Scientist: This site mixes greasy helical side chains with charged ones, beside a stretch rich in both acidic and hydrophobic residues. How does a binder cover the nonpolar surface without stranding the polar groups? The target is a co-chaperone DjlA N-terminal domain-containing protein from a Bacteroidales bacterium.

Target sequence: MANFNQQLVALTLATLRADGKVDAAEVEVIKRVAADLECDATKTTQLLLAENEKQVKCTDIRTYIAEVGKTVENREDKQLIMEACIQVALADKALNTKEVAVLLMVCQALECGLERFICDIAIFAQNDRDIKIDGSDAIFDEDEIIEVEN

Starting minibinder, 65 residues: SKREKKIKKLKKQIEKLEKKIEKLEEKKEESESKKEKEELEEKIEETWAQYYRVLIKLIYLYKSN

Structure prediction before any mutation:
């Protein structure tokens, strides 16, 4: 299924579902992003309904994201979808570890580079000063280093 | 600078965490014990949690730049 609209909807919805169920307001964010990328609004709505039914039943979202990502062959499409997922994740003005985990799954599935991934999220977050990084770390602790076992 | 040194350290931690995950995944795939596979899955999940925390700190440092 070489369909940008389908691929976009599947991966943005998976991103929104990172924290659990998705409400109607969050779905409207995907519709807005799809419209900005010139996707047909009626088709987008049909795809969202079908895709949500699939993902509610999905027990392994990591594998599903990898399978969908493999179908995206065009390099520009990969970057557009990656940026869309970032926009959707940041729409609620927060970024937590669950959202980062799913965004990284998308990044890996689309074979986007890790450095570009980090930079893109930071750039989108700079454009809206209200965006908060996970609450316990709202202010960077300069001396905190994560220990790695062994 | 201080910030650049922290970024460099966090990137090194990312590399170490990636290697640790790879090794744990190999051990889990090679294991024939259901109990051992479950223990390795827990360790893999803990290591991913550390990975995501380091990523968030990197994103924070890049945002502040």
């Amino acid at each position: 299924m070489a369909n940008f609209n389908q691929q976009l909807v599947a991966l943005t919805l998976a991103t929104l579902r990172a924290d659990g169920k998705v409400d109607a307001a969050e779905v409207e964010v995907i519709k807005r992003v799809a419209a900005d990328l010139e996707c047909d609004a009626t088709k987008t709505t049909q795809l969202l309904l079908a895709e949500n039914e699939k993902q509610v039943k999905c027990t392994d979202i990591r594998t599903y994201i990898a399978e969908v990502g493999k179908t995206v062959e065009n390099r520009e499409d990969k970057q557009l979808i990656m940026e869309a997922c970032i926009q959707v994740a940041l729409a609620d003005k927060a970024l937590n570890t669950k959202e980062v985990a799913v965004l990284l799954m998308v990044c890996q599935a689309l074979e986007c580079g890790l450095e570009r991934f980090i930079c893109d999220i930071a750039i989108f977050a700079q454009n809206d000063r209200d965006i908060k990084i996970d609450g316990s770390d709202a202010i960077f602790d300069e001396d905190e280093i994560i220990e790695v076992e062994n | 600078s201080k910030r650049e040194k922290k970024i460099k350290k966090l990137k090194k931690q990312i590399e170490k965490l990636e290697k640790k995950i790879e090794k744990l995944e190999e051990k889990k795939e090679e294991s024939e014990s259901k109990k051992e596979k479950e223990e390795l899955e827990e360790k893999i999940e803990e290591t991913w949690a550390q990975y995501y925390r380091v990523l968030i700190k990197l994103i924070y440092l890049y945002k502040s730049n």

Colleague: Every structure and binding effect here comes from computation, not experiment. The binder starts with its second helix lying against target V100, L104 and I118, while its first helix reaches target I146 and V148. Each mutant is built on, and compared with, the best design so far.

Scientist: Is complex formation favoured or disfavoured by K6→E + Y51→F + Y60→F?

Colleague: Disfavoured, the prediction says. Binder K6 originally forms a salt bridge with target E142, Y51 rests on target L104, and Y60 meets target I133 and F140. Glutamate might repel the lysine's former partner, but the mutant cannot be placed reliably, so the cause stays open.

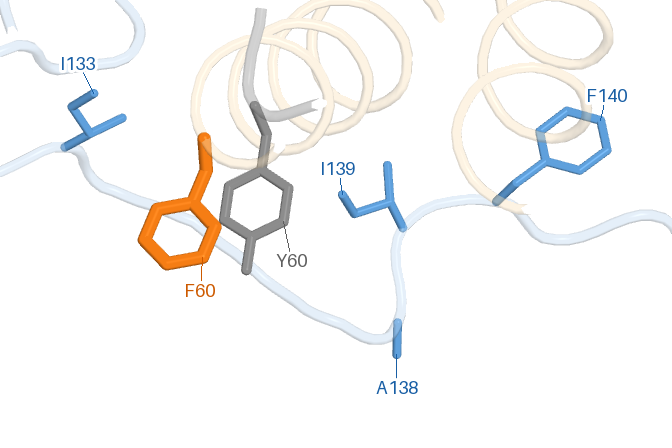
Binder Y60→F near target I133 and F140, with the old side chain gray, the new one orange and target residues blue. Only one of the repeated predictions is pictured each time, with dashes for its possible hydrogen bonds; some don't hold up in repeat predictions, and the text doesn't count them.

Scientist: Does K11→W + Y60→A disrupt association with the target?

Colleague: No, predicted association is promoted, and both edits are kept. On the first helix, binder position 11 trades a salt bridge with target E115 for a broad ring against target L114, E115 and I118. On the second, A60 only grazes the target. Burying more nonpolar surface at position 11 may outweigh the lost contacts, though neither edit is tested alone.

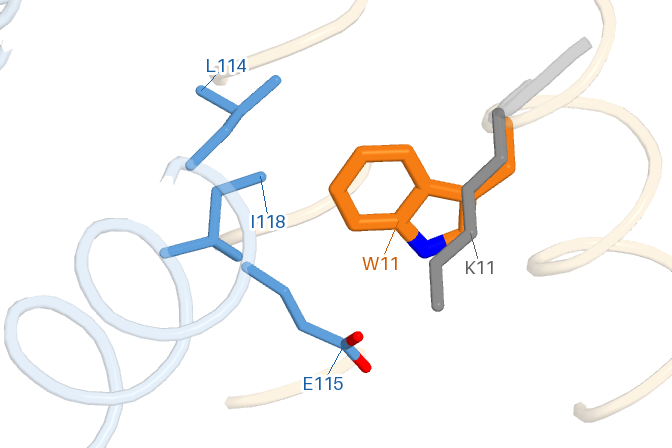
Binder K11→W beside target L114, E115 and I118.

Scientist: Q13→A + K57→R would impair recognition. True?

Colleague: Not true; modelled recognition stays about steady, and the edits are left behind. Binder position 13 loses a hydrogen bond to the backbone of target E144, and R57 merely brushes target F140, where lysine packed. Those contacts seem dispensable here.

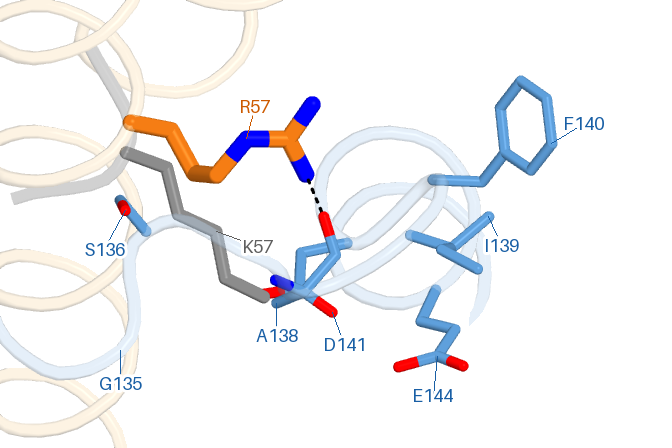
Binder K57→R near target A138, F140 and D141.

Scientist: Does K6→L + Y62→F make the binder stick better?

Colleague: No, predicted binding is worse. Binder L6 gains contact with target F140. Near the end of the second helix, F62 still touches target I118 and C119 but lacks the hydroxyl that bonded to target E115. That loss may matter, although the leucine could also be responsible.

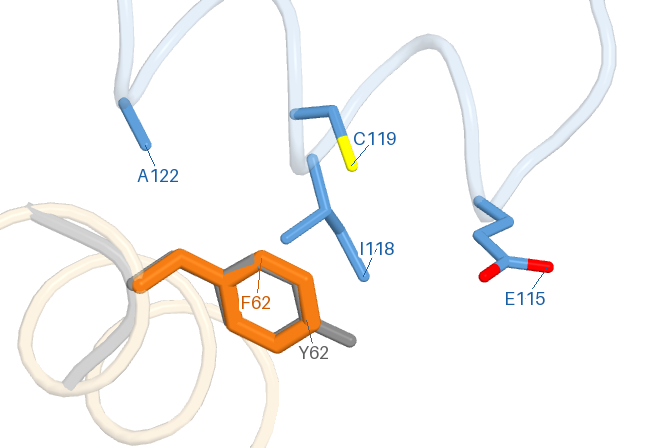
Binder Y62→F beside target E115, I118 and C119.

Scientist: Is K37→R + R53→P + K63→A an improvement over the best design so far?

Colleague: Yes, a predicted improvement, and all three second-helix edits carry forward. Binder R53 hardly reached target T97, whereas P53 sits against target A138. A63 meets target A122, giving up lysine's contacts with target A125, Q126 and I133. Binder position 37 has no lasting contact either way. Compact side chains may let the helix settle better, even though proline usually strains helices.

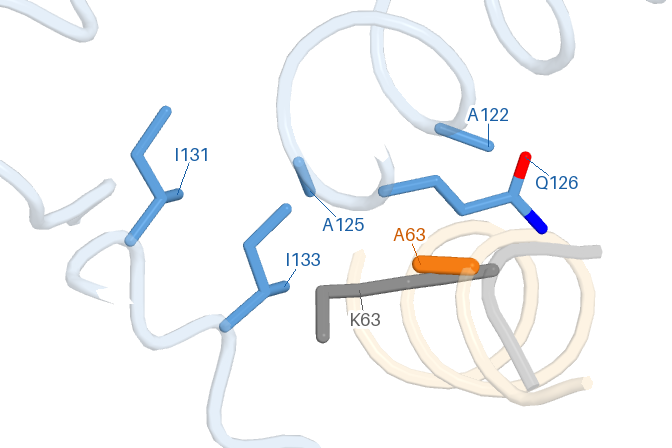
Binder K63→A among target A122, A125, Q126 and I133.

Scientist: Does L17→F + Y51→V reduce affinity?

Colleague: Yes, computed affinity decreases. Binder F17 picks up target V148, but V51 no longer reaches target L104 as tyrosine did. Shortening that side chain plausibly costs more than the new ring earns, though other contacts rearrange too.

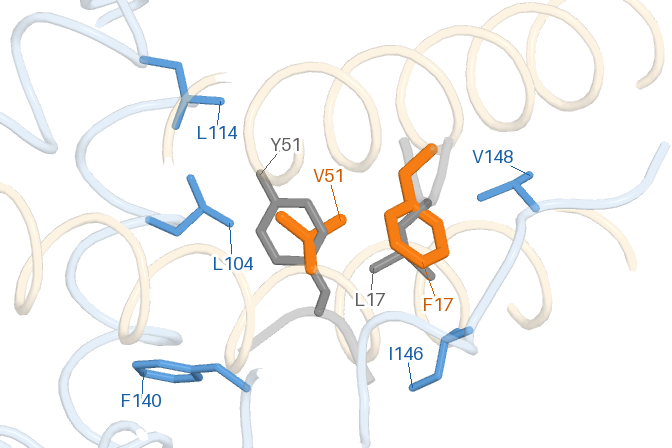
Binder L17→F + Y51→V with target L104 and V148.

Scientist: Is complex formation favoured or disfavoured by Q13→R + I56→H?

Colleague: Favoured in the model, so both are adopted. Binder I56, on the second helix, offered only packing against target T97 and V100. Histidine keeps that, adds target N96 and A138, and hydrogen-bonds to target T97 and the backbone of target L95. A ring with polar nitrogens seems suited to this junction of loop and helix. Binder R13 holds no stable contact, while binder Y52 gains a hydrogen bond to target R62.

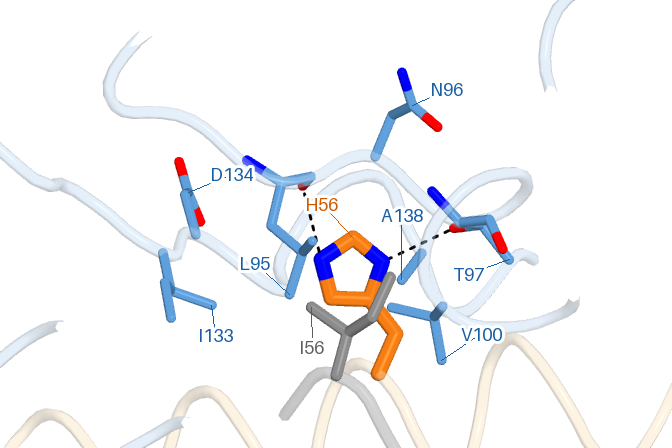
Binder I56→H beside target L95, N96, T97 and V100.

Scientist: Does E45→F + H56→R disrupt association?

Colleague: Yes, association is predicted to suffer. Binder position 45 has no firm contact before or after. R56 still bonds to the backbone of target L95, and adds a backbone bond to target D134 and a salt bridge with target D137, but loses the hydrogen bond to target T97. Histidine's compact fit may be worth more than the added charge pairing.

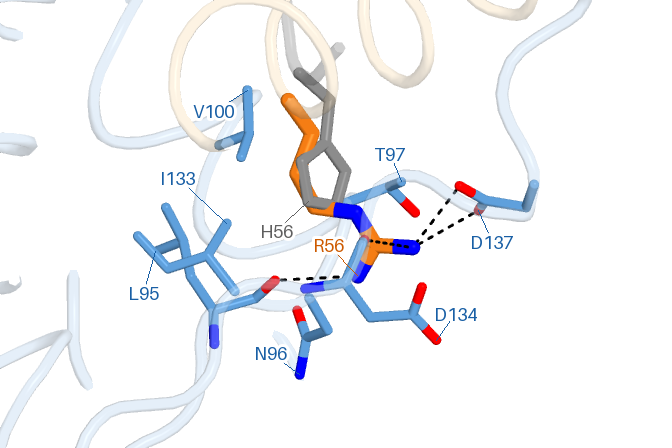
Binder H56→R near target L95, T97, D134 and D137.

Scientist: W11→Y + E26→K would impair recognition. True?

Colleague: Not true; predicted recognition is about level, and the design stays as it is. Binder Y11 retains only target I118 from tryptophan's patch, and position 26 remains uninvolved. Binder Y62 loses its hydrogen bond to target E115, but new contacts from binder R13 and K16 may compensate.

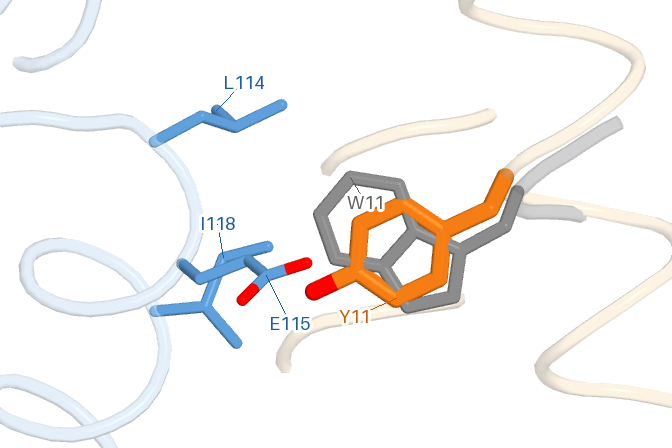
Binder W11→Y beside target L114, E115 and I118.

Scientist: Does K6→V + R13→L + A63→G make the binder stick better?

Colleague: No, it is expected to bind worse. Binder L13 gains target I145, while position 6 loses a faint touch on target I146. G63 lacks the methyl group that nestled against target A122 and I133. Glycine also tends to loosen helices, making it a reasonable suspect.

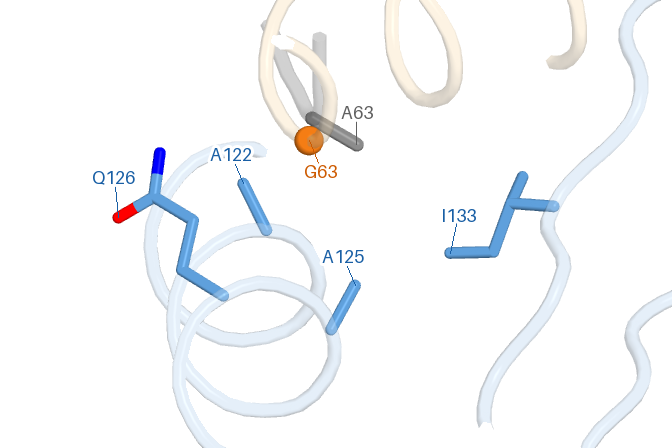
Binder A63→G near target A122 and I133.

Scientist: Is Y52→F + Y62→M an improvement?

Colleague: No, it is a large predicted step backward. Binder F52 keeps target A101 and L104 but cannot hydrogen-bond to target R62. Binder M62 keeps target I118 but loses target C119 and the bond to target E115. Both tyrosines combine nonpolar packing with a hydroxyl for a charged neighbour, which probably suits this mixed surface, though their shares cannot be separated.

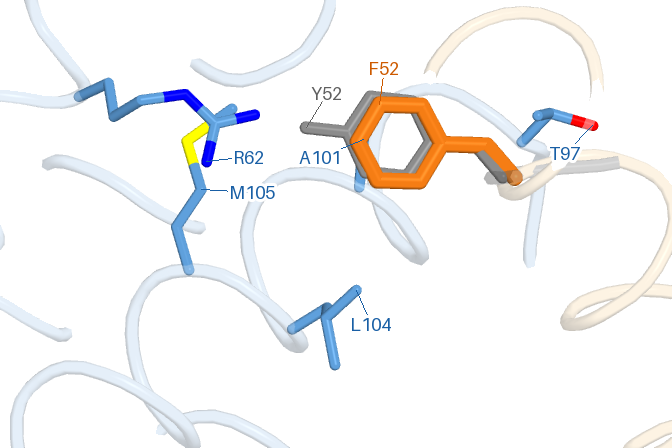
Binder Y52→F beside target R62, A101 and L104.

Scientist: Does P53→A + I59→V reduce affinity?

Colleague: Yes, modelled affinity falls. Binder A53 keeps target A138 but lets go of target T97. V59 still meets target I118, I121 and I133 but falls short of target V100. Both edits remove carbon from the interface, probably leaving it less well filled.

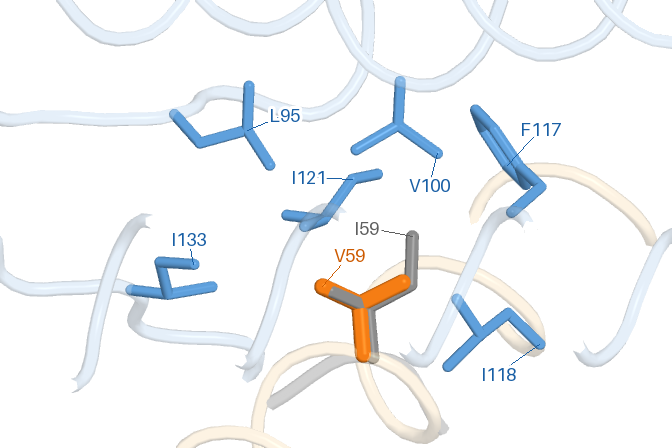
Binder I59→V among target V100, I118, I121 and I133.

Scientist: Is complex formation favoured or disfavoured by E41→Q + H56→E?

Colleague: Disfavoured, by prediction. Binder position 41 has no settled partner in either form. E56 keeps a hydrogen bond to target T97 but loses the one to the backbone of target L95. It also puts a negative charge against target D134, which is likely unfavourable, and binder Y52 loses its bond to target R62.

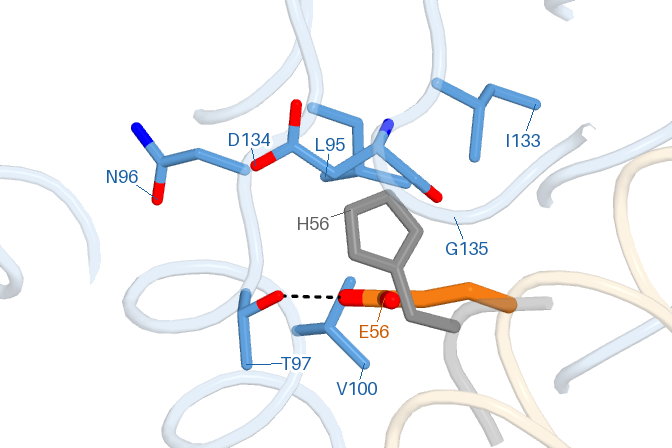
Binder H56→E near target L95, T97 and D134.

Scientist: Does E18→I + Y51→W disrupt association?

Colleague: Yes, predicted association is severely disrupted. Beforehand, binder E18 skims target L114 and Y51 lies against target L104. Tryptophan may be too bulky there, but with no dependable arrangement for this mutant, contacts cannot confirm that.

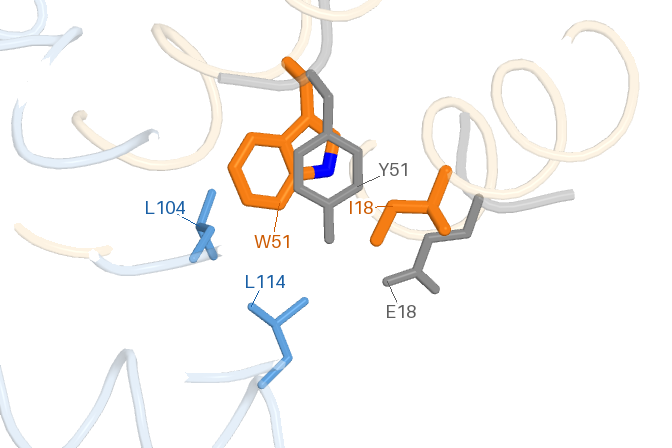
Binder E18→I + Y51→W with target L104 and L114.

Scientist: W11→V + R13→W + A63→S would impair recognition. True?

Colleague: True, computed recognition is impaired. Binder V11 loses the patch around target L114, and S63 keeps target I133 but not A122. Binder Y62 also loses its links to target E115, C119 and Q126. New packing of binder W13 against target F140 and I145 apparently cannot make up for this.

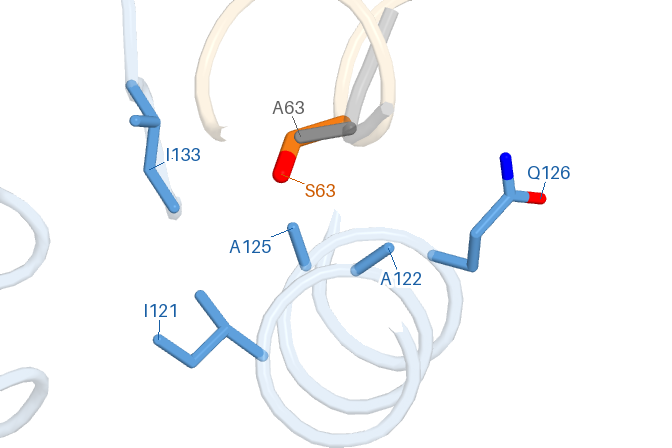
Binder A63→S near target A122, Q126 and I133.

Scientist: Does R13→Q + L17→Y + K19→R make the binder stick better?

Colleague: Yes, predicted binding improves, and these first-helix edits are kept. Binder Y17 reaches target V148, where leucine had no steady hold, and binder A49 and Y52 gain target F140. Positions 13 and 19 make no persistent contact before or after. Better coverage of the target's tail may explain it, but phenylalanine also reached target V148 in a losing mutant, so that contact is no guarantee.

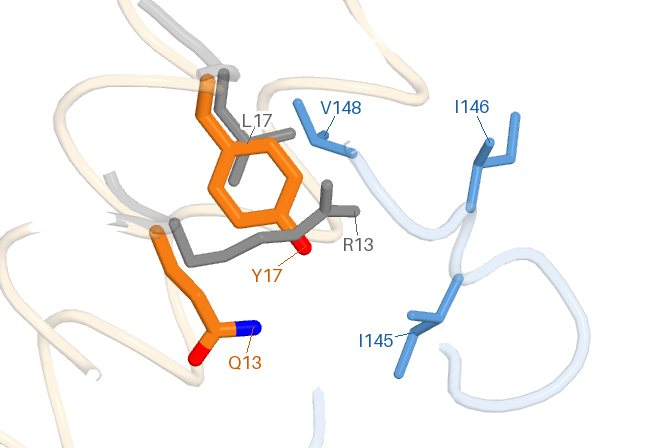
Binder R13→Q + L17→Y near target I145, I146 and V148.

Scientist: Is P53→K + H56→Q an improvement over the best design so far?

Colleague: No, the prediction is far worse. Binder P53 touched target T97, A138, I139 and F140, and lysine holds none of them. Q56 preserves histidine's hydrogen-bond partners, yet the binder shifts, and its Y17, A49 and Y52 lose their contacts with the target's tail. Losing proline may drive this, though glutamine cannot be cleared.

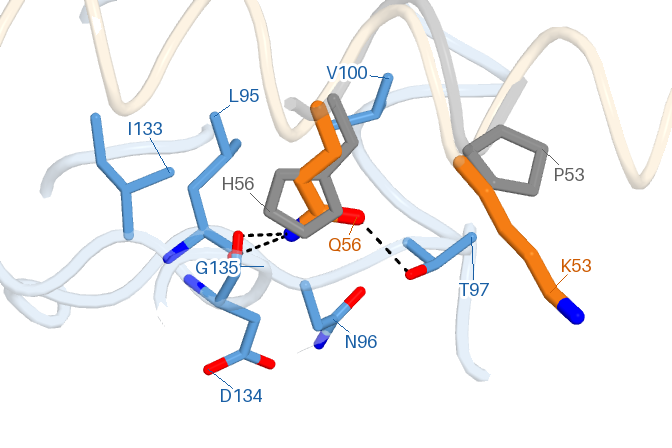
Binder P53→K + H56→Q with target L95, T97 and D134.

Scientist: Which design comes out best overall?

Colleague: The one carrying K11→W + L17→Y + K19→R + K37→R + R53→P + I56→H + Y60→A + K63→A, with position 13 back at glutamine. It is predicted to bind far better than the start, and its interface is modelled with confidence.

Final sequence: SKREKKIKKLWKQIEKYERKIEKLEEKKEESESKKEREELEEKIEETWAQYYPVLHKLIALYASN

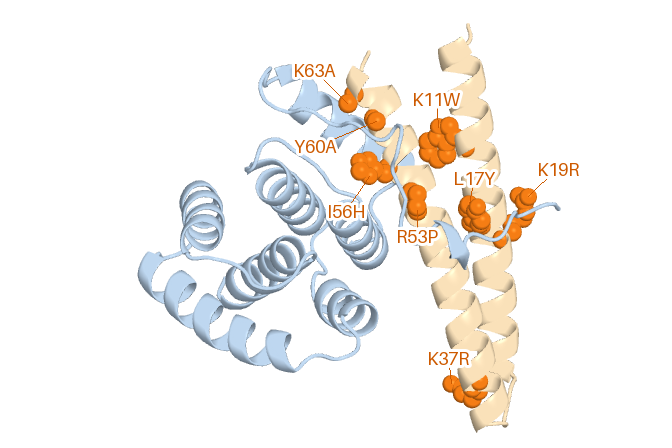
The whole final complex, with the target pale blue, the binder pale orange and side chains that differ from the start as orange spheres.

Scientist: What does this target want from a binder?

Colleague: The predictions favour a hydrophobic centre, with binder L55, L58 and I59 covering target V100, L104, I118 and I121. Around it they favour rings that both pack and hydrogen-bond: binder Y52 for target R62, Y62 for target E115, and H56 for target L95 and T97. Further aromatics cover the edges: binder W11 on target I118, where tyrosine seems tolerated, Y51 on target L104, and Y17 on target V148. Compact residues suit the close approaches, namely binder P53, A60 and A63.

Because the edits come in groups, what to avoid is an inference. The predictions disfavour mutants that strip the binder's interface tyrosines of their hydroxyls, shrink or enlarge Y51, shorten I59, replace P53, swap H56 for arginine, glutamate or glutamine, or turn A63 into glycine or serine. Extra hydrophobic contact at binder position 6 or 13 does not rescue the mutants that weaken these anchors.